# Binder design against an XRE family regulator from Marinagarivorans cellulosilyticus

This site posed a problem of mixed chemistry: a binder had to cover nonpolar helix surfaces while accommodating the charged side chains and exposed backbone around them. The target was an XRE family transcriptional regulator of aerobic/anaerobic benzoate catabolism, and the binder a helical miniprotein of 91 residues. All complexes were modeled and all binding outcomes predicted, with nothing measured.

Target: MGTSLAAMKKRYPMASHAPTKDDIRLKTAEACKNVGIFIRSERKKRGITQEKLAEFAGISEKYLSSIENGKEGNISLGYLVAVGLVLEIELNDWFRQDEP

Starting binder: SKEQREAKAAMREMIKEGKAQRKEAKAKKKALKKAGEPTGFAQFLIDLQKAYIDHLKFPLKKPGVPADLRLRIVALARKNMKEIMAVVADL

Here is the predicted structure of the unmutated complex.
Amino acid sequence: MGTSLAAMKKRYPMASHAPTKDDIRLKTAEACKNVGIFIRSERKKRGITQEKLAEFAGISEKYLSSIENGKEGNISLGYLVAVGLVLEIELNDWFRQDEP
Amino acid sequence: SKEQREAKAAMREMIKEGKAQRKEAKAKKKALKKAGEPTGFAQFLIDLQKAYIDHLKFPLKKPGVPADLRLRIVALARKNMKEIMAVVADL
């Protein structure tokens, strides 16, 4: 159970010696694709359409579709929280999506 | 309906609690700054708290959200914000 919010503090320190801009962009794109796959899976488990999820999360259906299909390279924290609240995704479950 | 009113009241209460928790997290960030400690993680926690507060306010005002969904959202937000506050206490 070491994939908590506290573990994130150790794994991704804020700082001046961060990777190059291209490294950040690539890792962010990979993370956003994984998030999209996770959202689609959790939404389908609950039998909710993209339309209803978008409606209750307060985002456009087009934007949700782009997220789920891995076409967004940067997803706002607020939208992830909104989607997660509707799908009942626990905070720590977001951090485990990097694993198969 | 009565169920809708009760669910919305629970959402408002969670928003109120969240705002107090965020104020506490900001005090922790300020103390870290005075001590010359890094504040980036504290700022992330503060931003995460704001995201939860804002996304309780939206479904609170949205018509057509089922009352049981409102209560499940509140329960999850409370659980997640409790986890955030445990980390804030460790700052």

Each mutant carried one swap and was compared with the running best, initially the starting binder. Swapped residues always belong to the binder.

## The patch around target Val81 and Leu85

Tyr52Ala removed a helix 2 ring that lay against target Val81 and Leu85. The binder was predicted to be looser than the running best. No reliable binding mode emerged, probably because a methyl group left this nonpolar patch uncovered.

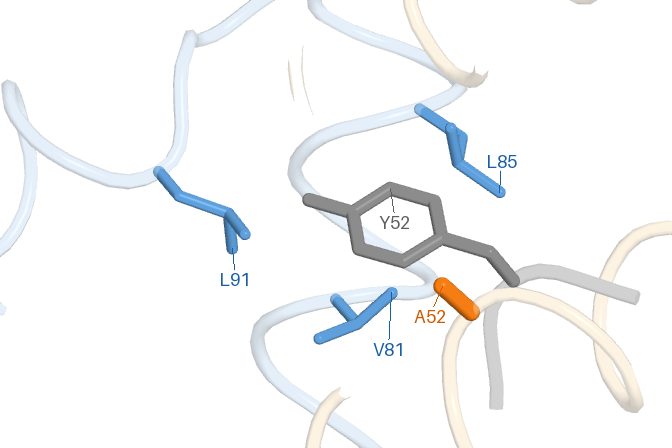
Tyr52Ala beside target Val81, Leu85 and Leu91, with the old side chain gray, the new one orange and target residues blue. Each close-up shows one of several predicted models, with close polar atoms joined by dashes; a bond that most other predictions lack is treated as absent in the text.

Ala51Asp changed the neighboring residue, which touched target Val81. My read of the prediction was a large loss in affinity. The pose became uncertain, plausibly because a carboxylate would have to shed water against a hydrocarbon surface.

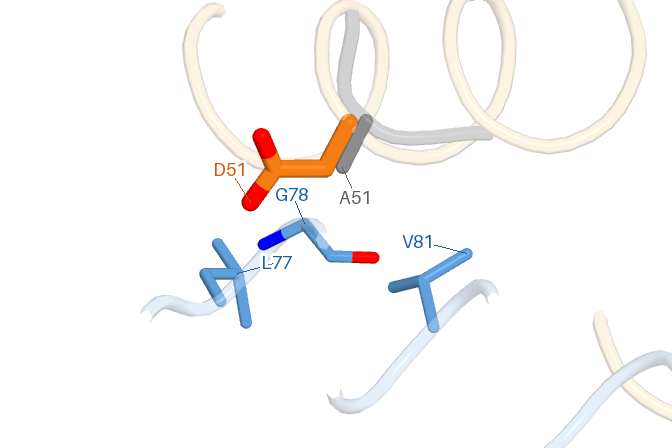
Ala51Asp laid onto the earlier design's pose, with target Leu77, Gly78 and Val81.

Ile73Val shortened a helix 3 side chain resting on target Leu85. In summary, the modeled change was neutral. Valine still reached Leu85, which suggested that the extra carbon was dispensable. Isoleucine stayed.

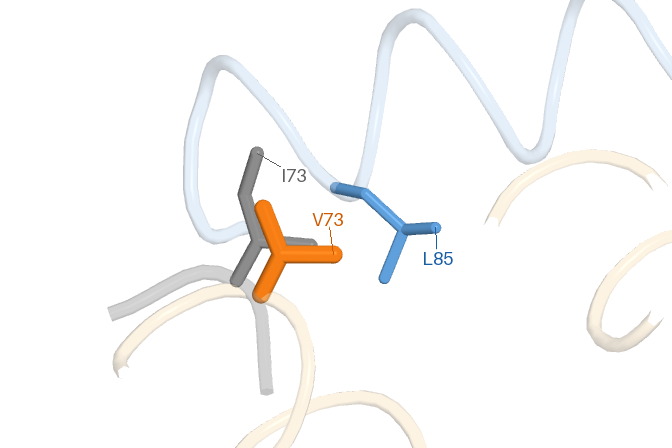
Ile73Val beside target Leu85.

## Target Gly58 and the acidic edge

Phe58Tyr added a hydroxyl to the helix 2 ring covering target Ala57 and Gly58. With this swap, the binder was expected to bind equally well. Tyrosine kept that packing and hydrogen-bonded to the backbone of target Glu55, perhaps merely replacing a bond to water. Phenylalanine stayed.

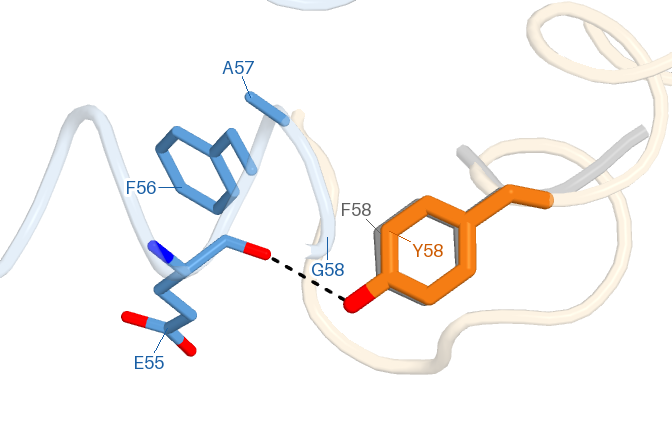
Phe58Tyr with target Glu55, Phe56, Ala57 and Gly58.

Leu76Met altered a helix 3 residue touching target Leu85, Glu88, Ile89 and Glu90. Following the swap, predicted binding was greatly enhanced, and this mutant became the running best. Methionine met the same partners, while binder Asn80 gained a hydrogen bond to the Ile89 backbone. The flexible, unbranched chain may have let the helix sit more snugly against this loop.

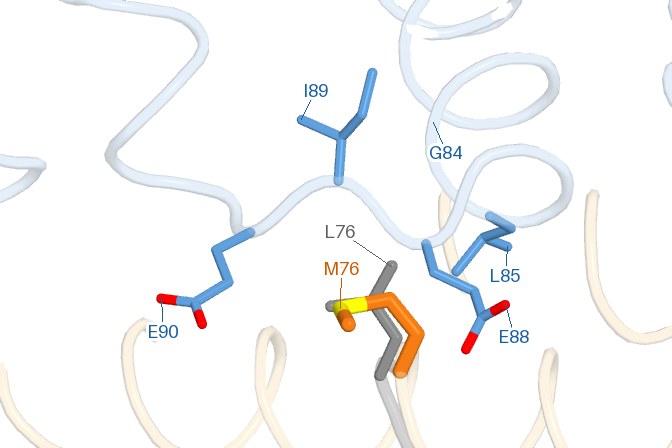
Leu76Met with target Gly84, Leu85, Glu88, Ile89 and Glu90.

## The target's amino-terminal region

Leu45Glu put a charge on helix 2 where leucine had met target Leu5. It seemed to leave computed affinity far lower. The complex could not be modeled with confidence, consistent with the cost of burying an acid in a nonpolar contact.

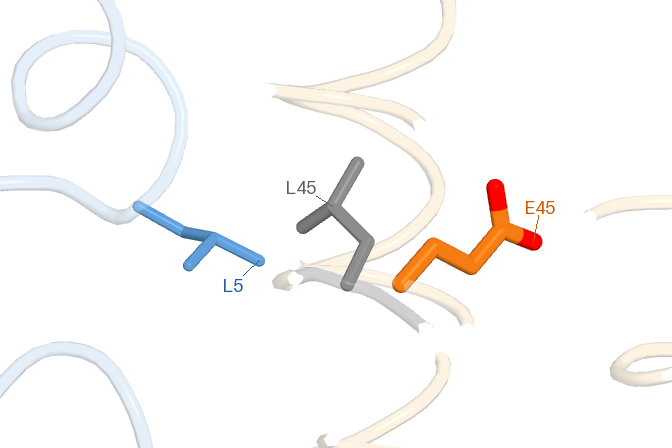
Leu45Glu laid onto the earlier design's pose, with target Leu5.

Asp47Ala removed a helix 2 acid lying against target Lys21 and Ile24. The model put this binder tighter than the running best, and the swap was carried forward with Met76. Alanine touched target Asp22 and Ile24. Binder Arg22 also formed a salt bridge with Asp22, while binder Gln43 reached target Lys21 and binder Phe44 reached target Met14. Losing a negative charge near Asp22 probably let this loop settle against the binder.

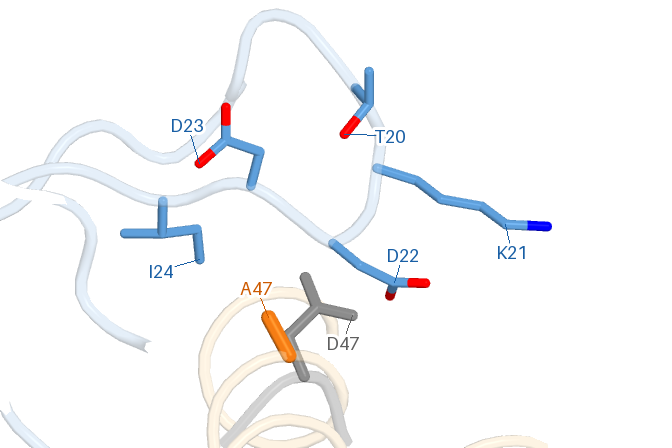
Asp47Ala with target Thr20, Lys21, Asp22, Asp23 and Ile24.

## Polar and aromatic contacts around the site

Asn80Asp charged a helix 3 amide that touched target Glu90 and Leu91 and hydrogen-bonded to the Leu91 backbone. I read the computed result as a steep loss in affinity. The Leu91 contacts survived, but the Glu90 contact disappeared, along with the distant ones gained with Ala47. Aspartate was probably repelled by Glu90, and it also lacks the amide's hydrogen bond donor.

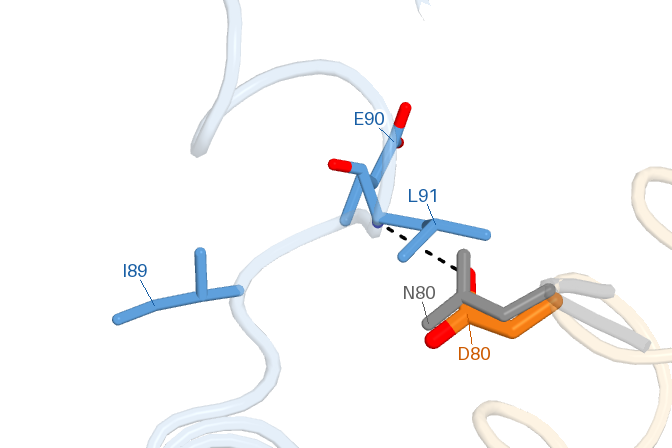
Asn80Asp with target Ile89, Glu90 and Leu91.

Phe44Tyr modified a helix 2 ring nestled among target Met8, Met14 and Ile24. The prediction amounted to a setback. Tyrosine kept Ile24 but exchanged the methionines for target Tyr12, suggesting that the hydroxyl displaced the ring from a nonpolar seat.

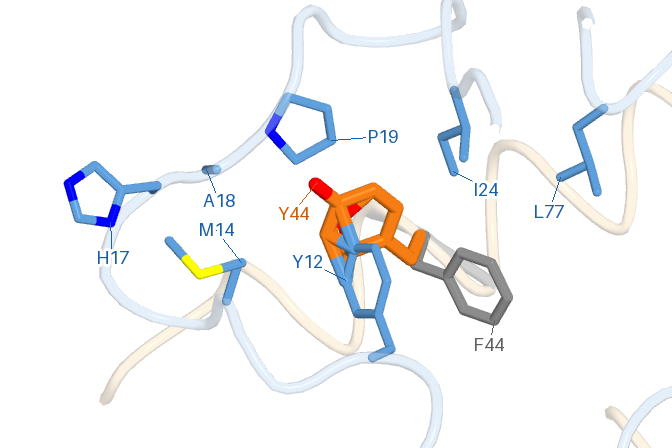
Phe44Tyr with target Tyr12, Met14, His17, Ala18, Pro19, Ile24 and Leu77.

Arg72Glu reversed a helix 3 charge that formed a salt bridge with target Glu88 but also lay near target Arg46. With glutamate there, the binder was expected to bind much worse. No dependable pose remained. Facing Glu88 with another acid apparently outweighed any relief from repulsion by Arg46.

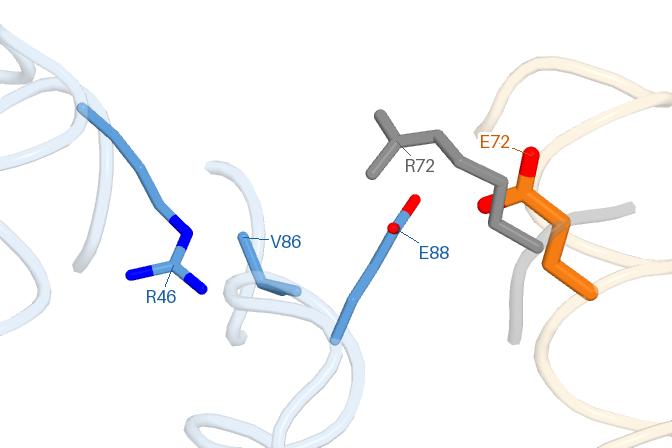
Arg72Glu with target Arg46, Val86 and Glu88.

Phe58Leu replaced the ring over target Ala57 and Gly58 with a branched aliphatic group. Predicted binding was sharply reduced afterward. Leucine made no persistent contact, and the contacts gained with Ala47 vanished again. Since tyrosine had been tolerated, this shallow surface seemed to need a flat ring more than simple hydrophobicity.

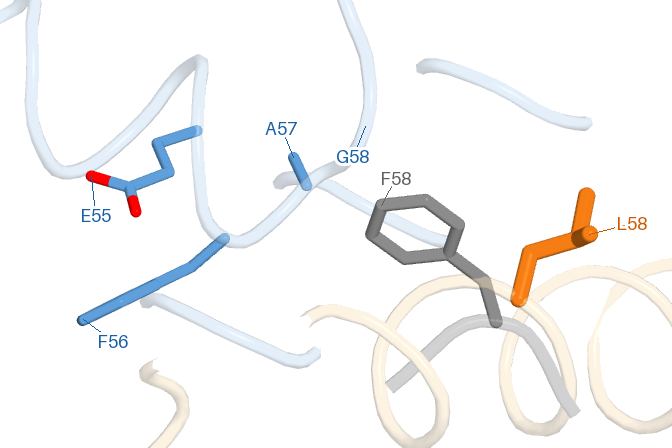
Phe58Leu with target Glu55, Phe56, Ala57 and Gly58.

Met76Leu restored the original residue where methionine touched target Leu85, Glu88, Ile89 and Glu90. This appeared to leave modeled affinity lower. Leucine missed Ile89, and although other packing appeared, the contacts gained with Ala47 were lost. This supported the idea that methionine's shape fitted better.

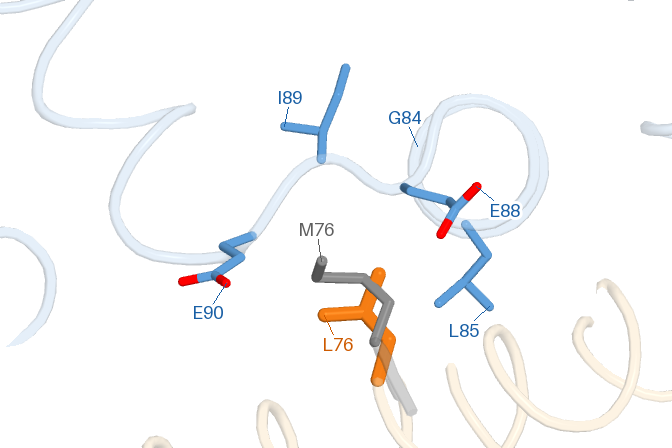
Met76Leu with target Gly84, Leu85, Glu88, Ile89 and Glu90.

## The margins near target Phe56, Lys21 and Leu85

Pro59Ser changed a residue late in helix 2 that had no stable target contact. The binder was predicted to be tighter than the running best, so Ser59 joined Ala47 and Met76. Serine only grazed target Phe56, and binder Phe58 lost its contact with target Ala57, so the contacts did not explain the gain. Releasing proline's backbone constraint may have helped.

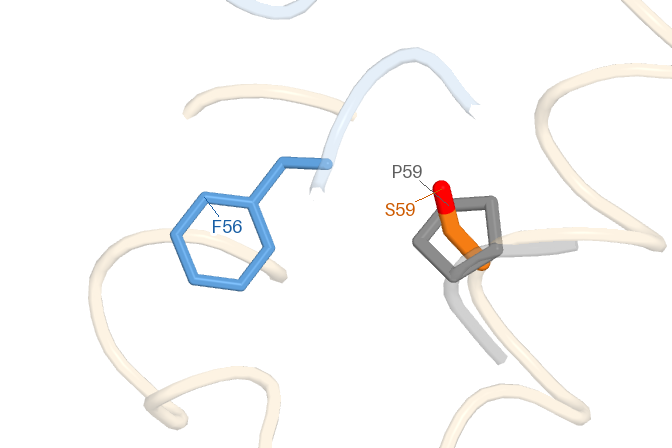
Pro59Ser beside target Phe56.

Lys29Leu removed a positive charge on helix 1 near target Lys21. My read of the model was no real difference. Leucine found no lasting partner, and any repulsion between the lysines had probably been weak. Lysine stayed.

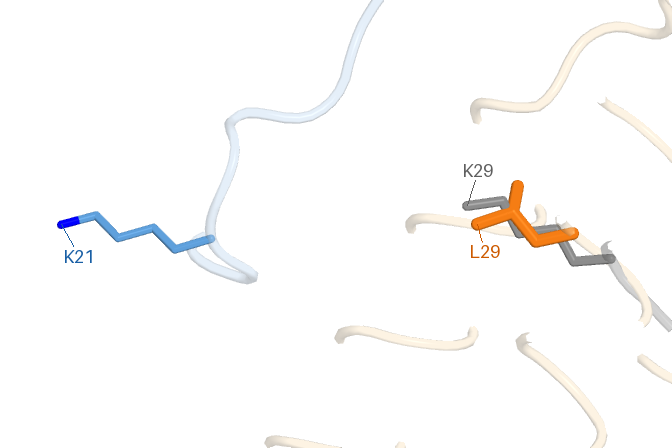
Lys29Leu beside target Lys21.

Phe58Ser put a small polar group in place of the ring, which now touched only target Gly58. Overall, it was a predicted setback. Serine held no target contact, and binder Lys62 lost its packing on target Phe56 and traded its Glu55 salt bridge for a backbone hydrogen bond. The result again pointed to a need for an aromatic ring.

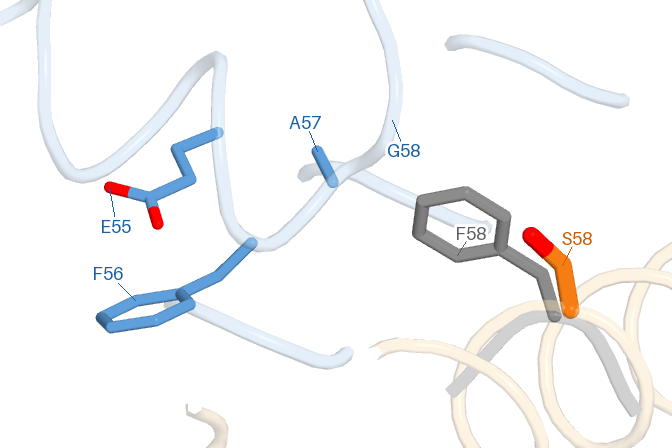
Phe58Ser with target Glu55, Phe56, Ala57 and Gly58.

Ala27Lys added a charge at a helix 1 position that did not engage the target. The mutant was expected to bind just as well. Lysine was also out of contact, presumably explaining the indifference. Alanine stayed.

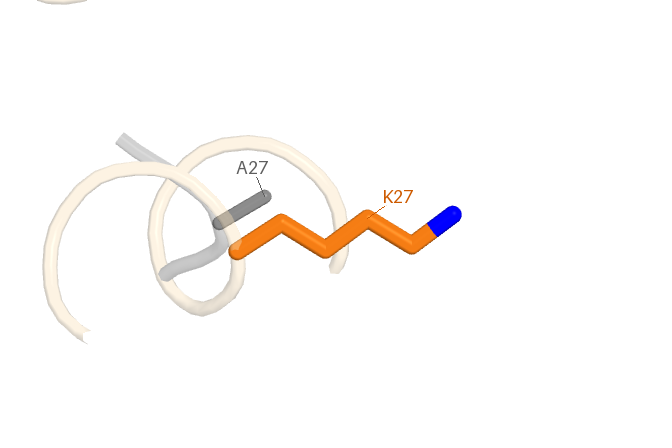
Ala27Lys, with no target residue close enough to be drawn.

Ile73Leu moved the branch point of the side chain on target Leu85. Following this swap, predicted binding was essentially unaltered. Leucine also reached target Val86, but binder Met76 lost Leu85 and Ile89, so gains and losses may have canceled. Isoleucine stayed.

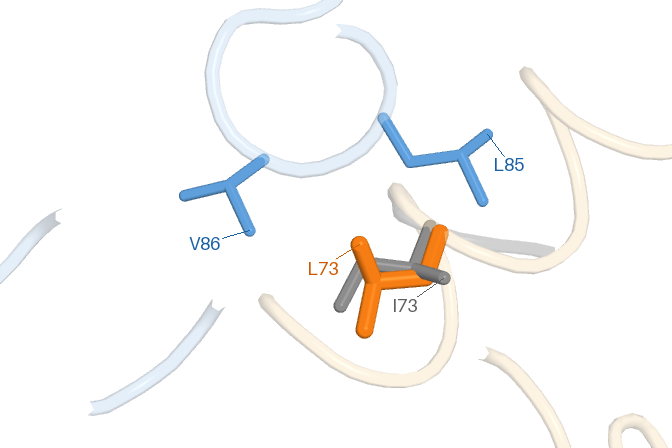
Ile73Leu with target Leu85 and Val86.

## What this target wants from a binder

The overall best design was Asp47Ala + Pro59Ser + Leu76Met. It had a confidently modeled interface and was predicted to bind far better than the start.

Best binder: SKEQREAKAAMREMIKEGKAQRKEAKAKKKALKKAGEPTGFAQFLIALQKAYIDHLKFSLKKPGVPADLRLRIVAMARKNMKEIMAVVADL

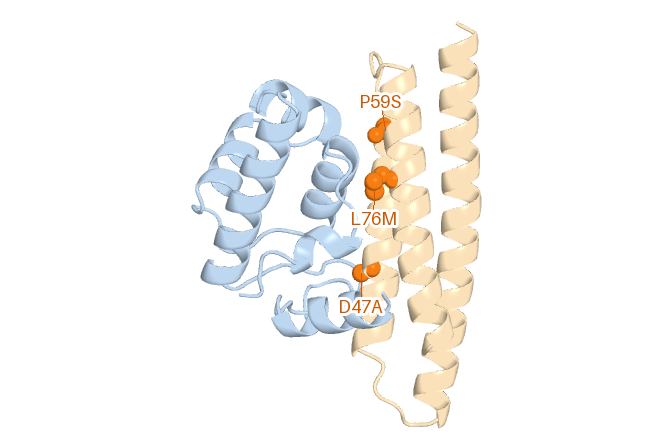
The whole final complex, with the target pale blue, the binder pale orange and side chains that differ from the start as orange spheres.

The predictions favored a largely nonpolar face on binder helix 2: Phe44 against target Met8 and Ile24, Leu45 on target Leu5, a small Ala51 on target Val81, and a bulky Tyr52 over target Val81 and Leu85. Position 58 needed an aromatic ring over target Gly58, with phenylalanine and tyrosine both serving. Alanine was preferred to aspartate at 47, and serine to proline at 59.

On binder helix 3, they favored Met76 along target Leu85 to Glu90, a positive Arg72 opposite target Glu88, and a neutral Asn80 bonding to the target's loop backbone. Position 73 accepted isoleucine, valine or leucine, and the swaps tried at 27 and 29 made little difference.

Above all, the predictions argued against acids at binder positions 45, 47, 51, 72 and 80, which faced nonpolar or acidic target surface. They also disfavored removing the rings at 52 and 58 or adding a hydroxyl at 44.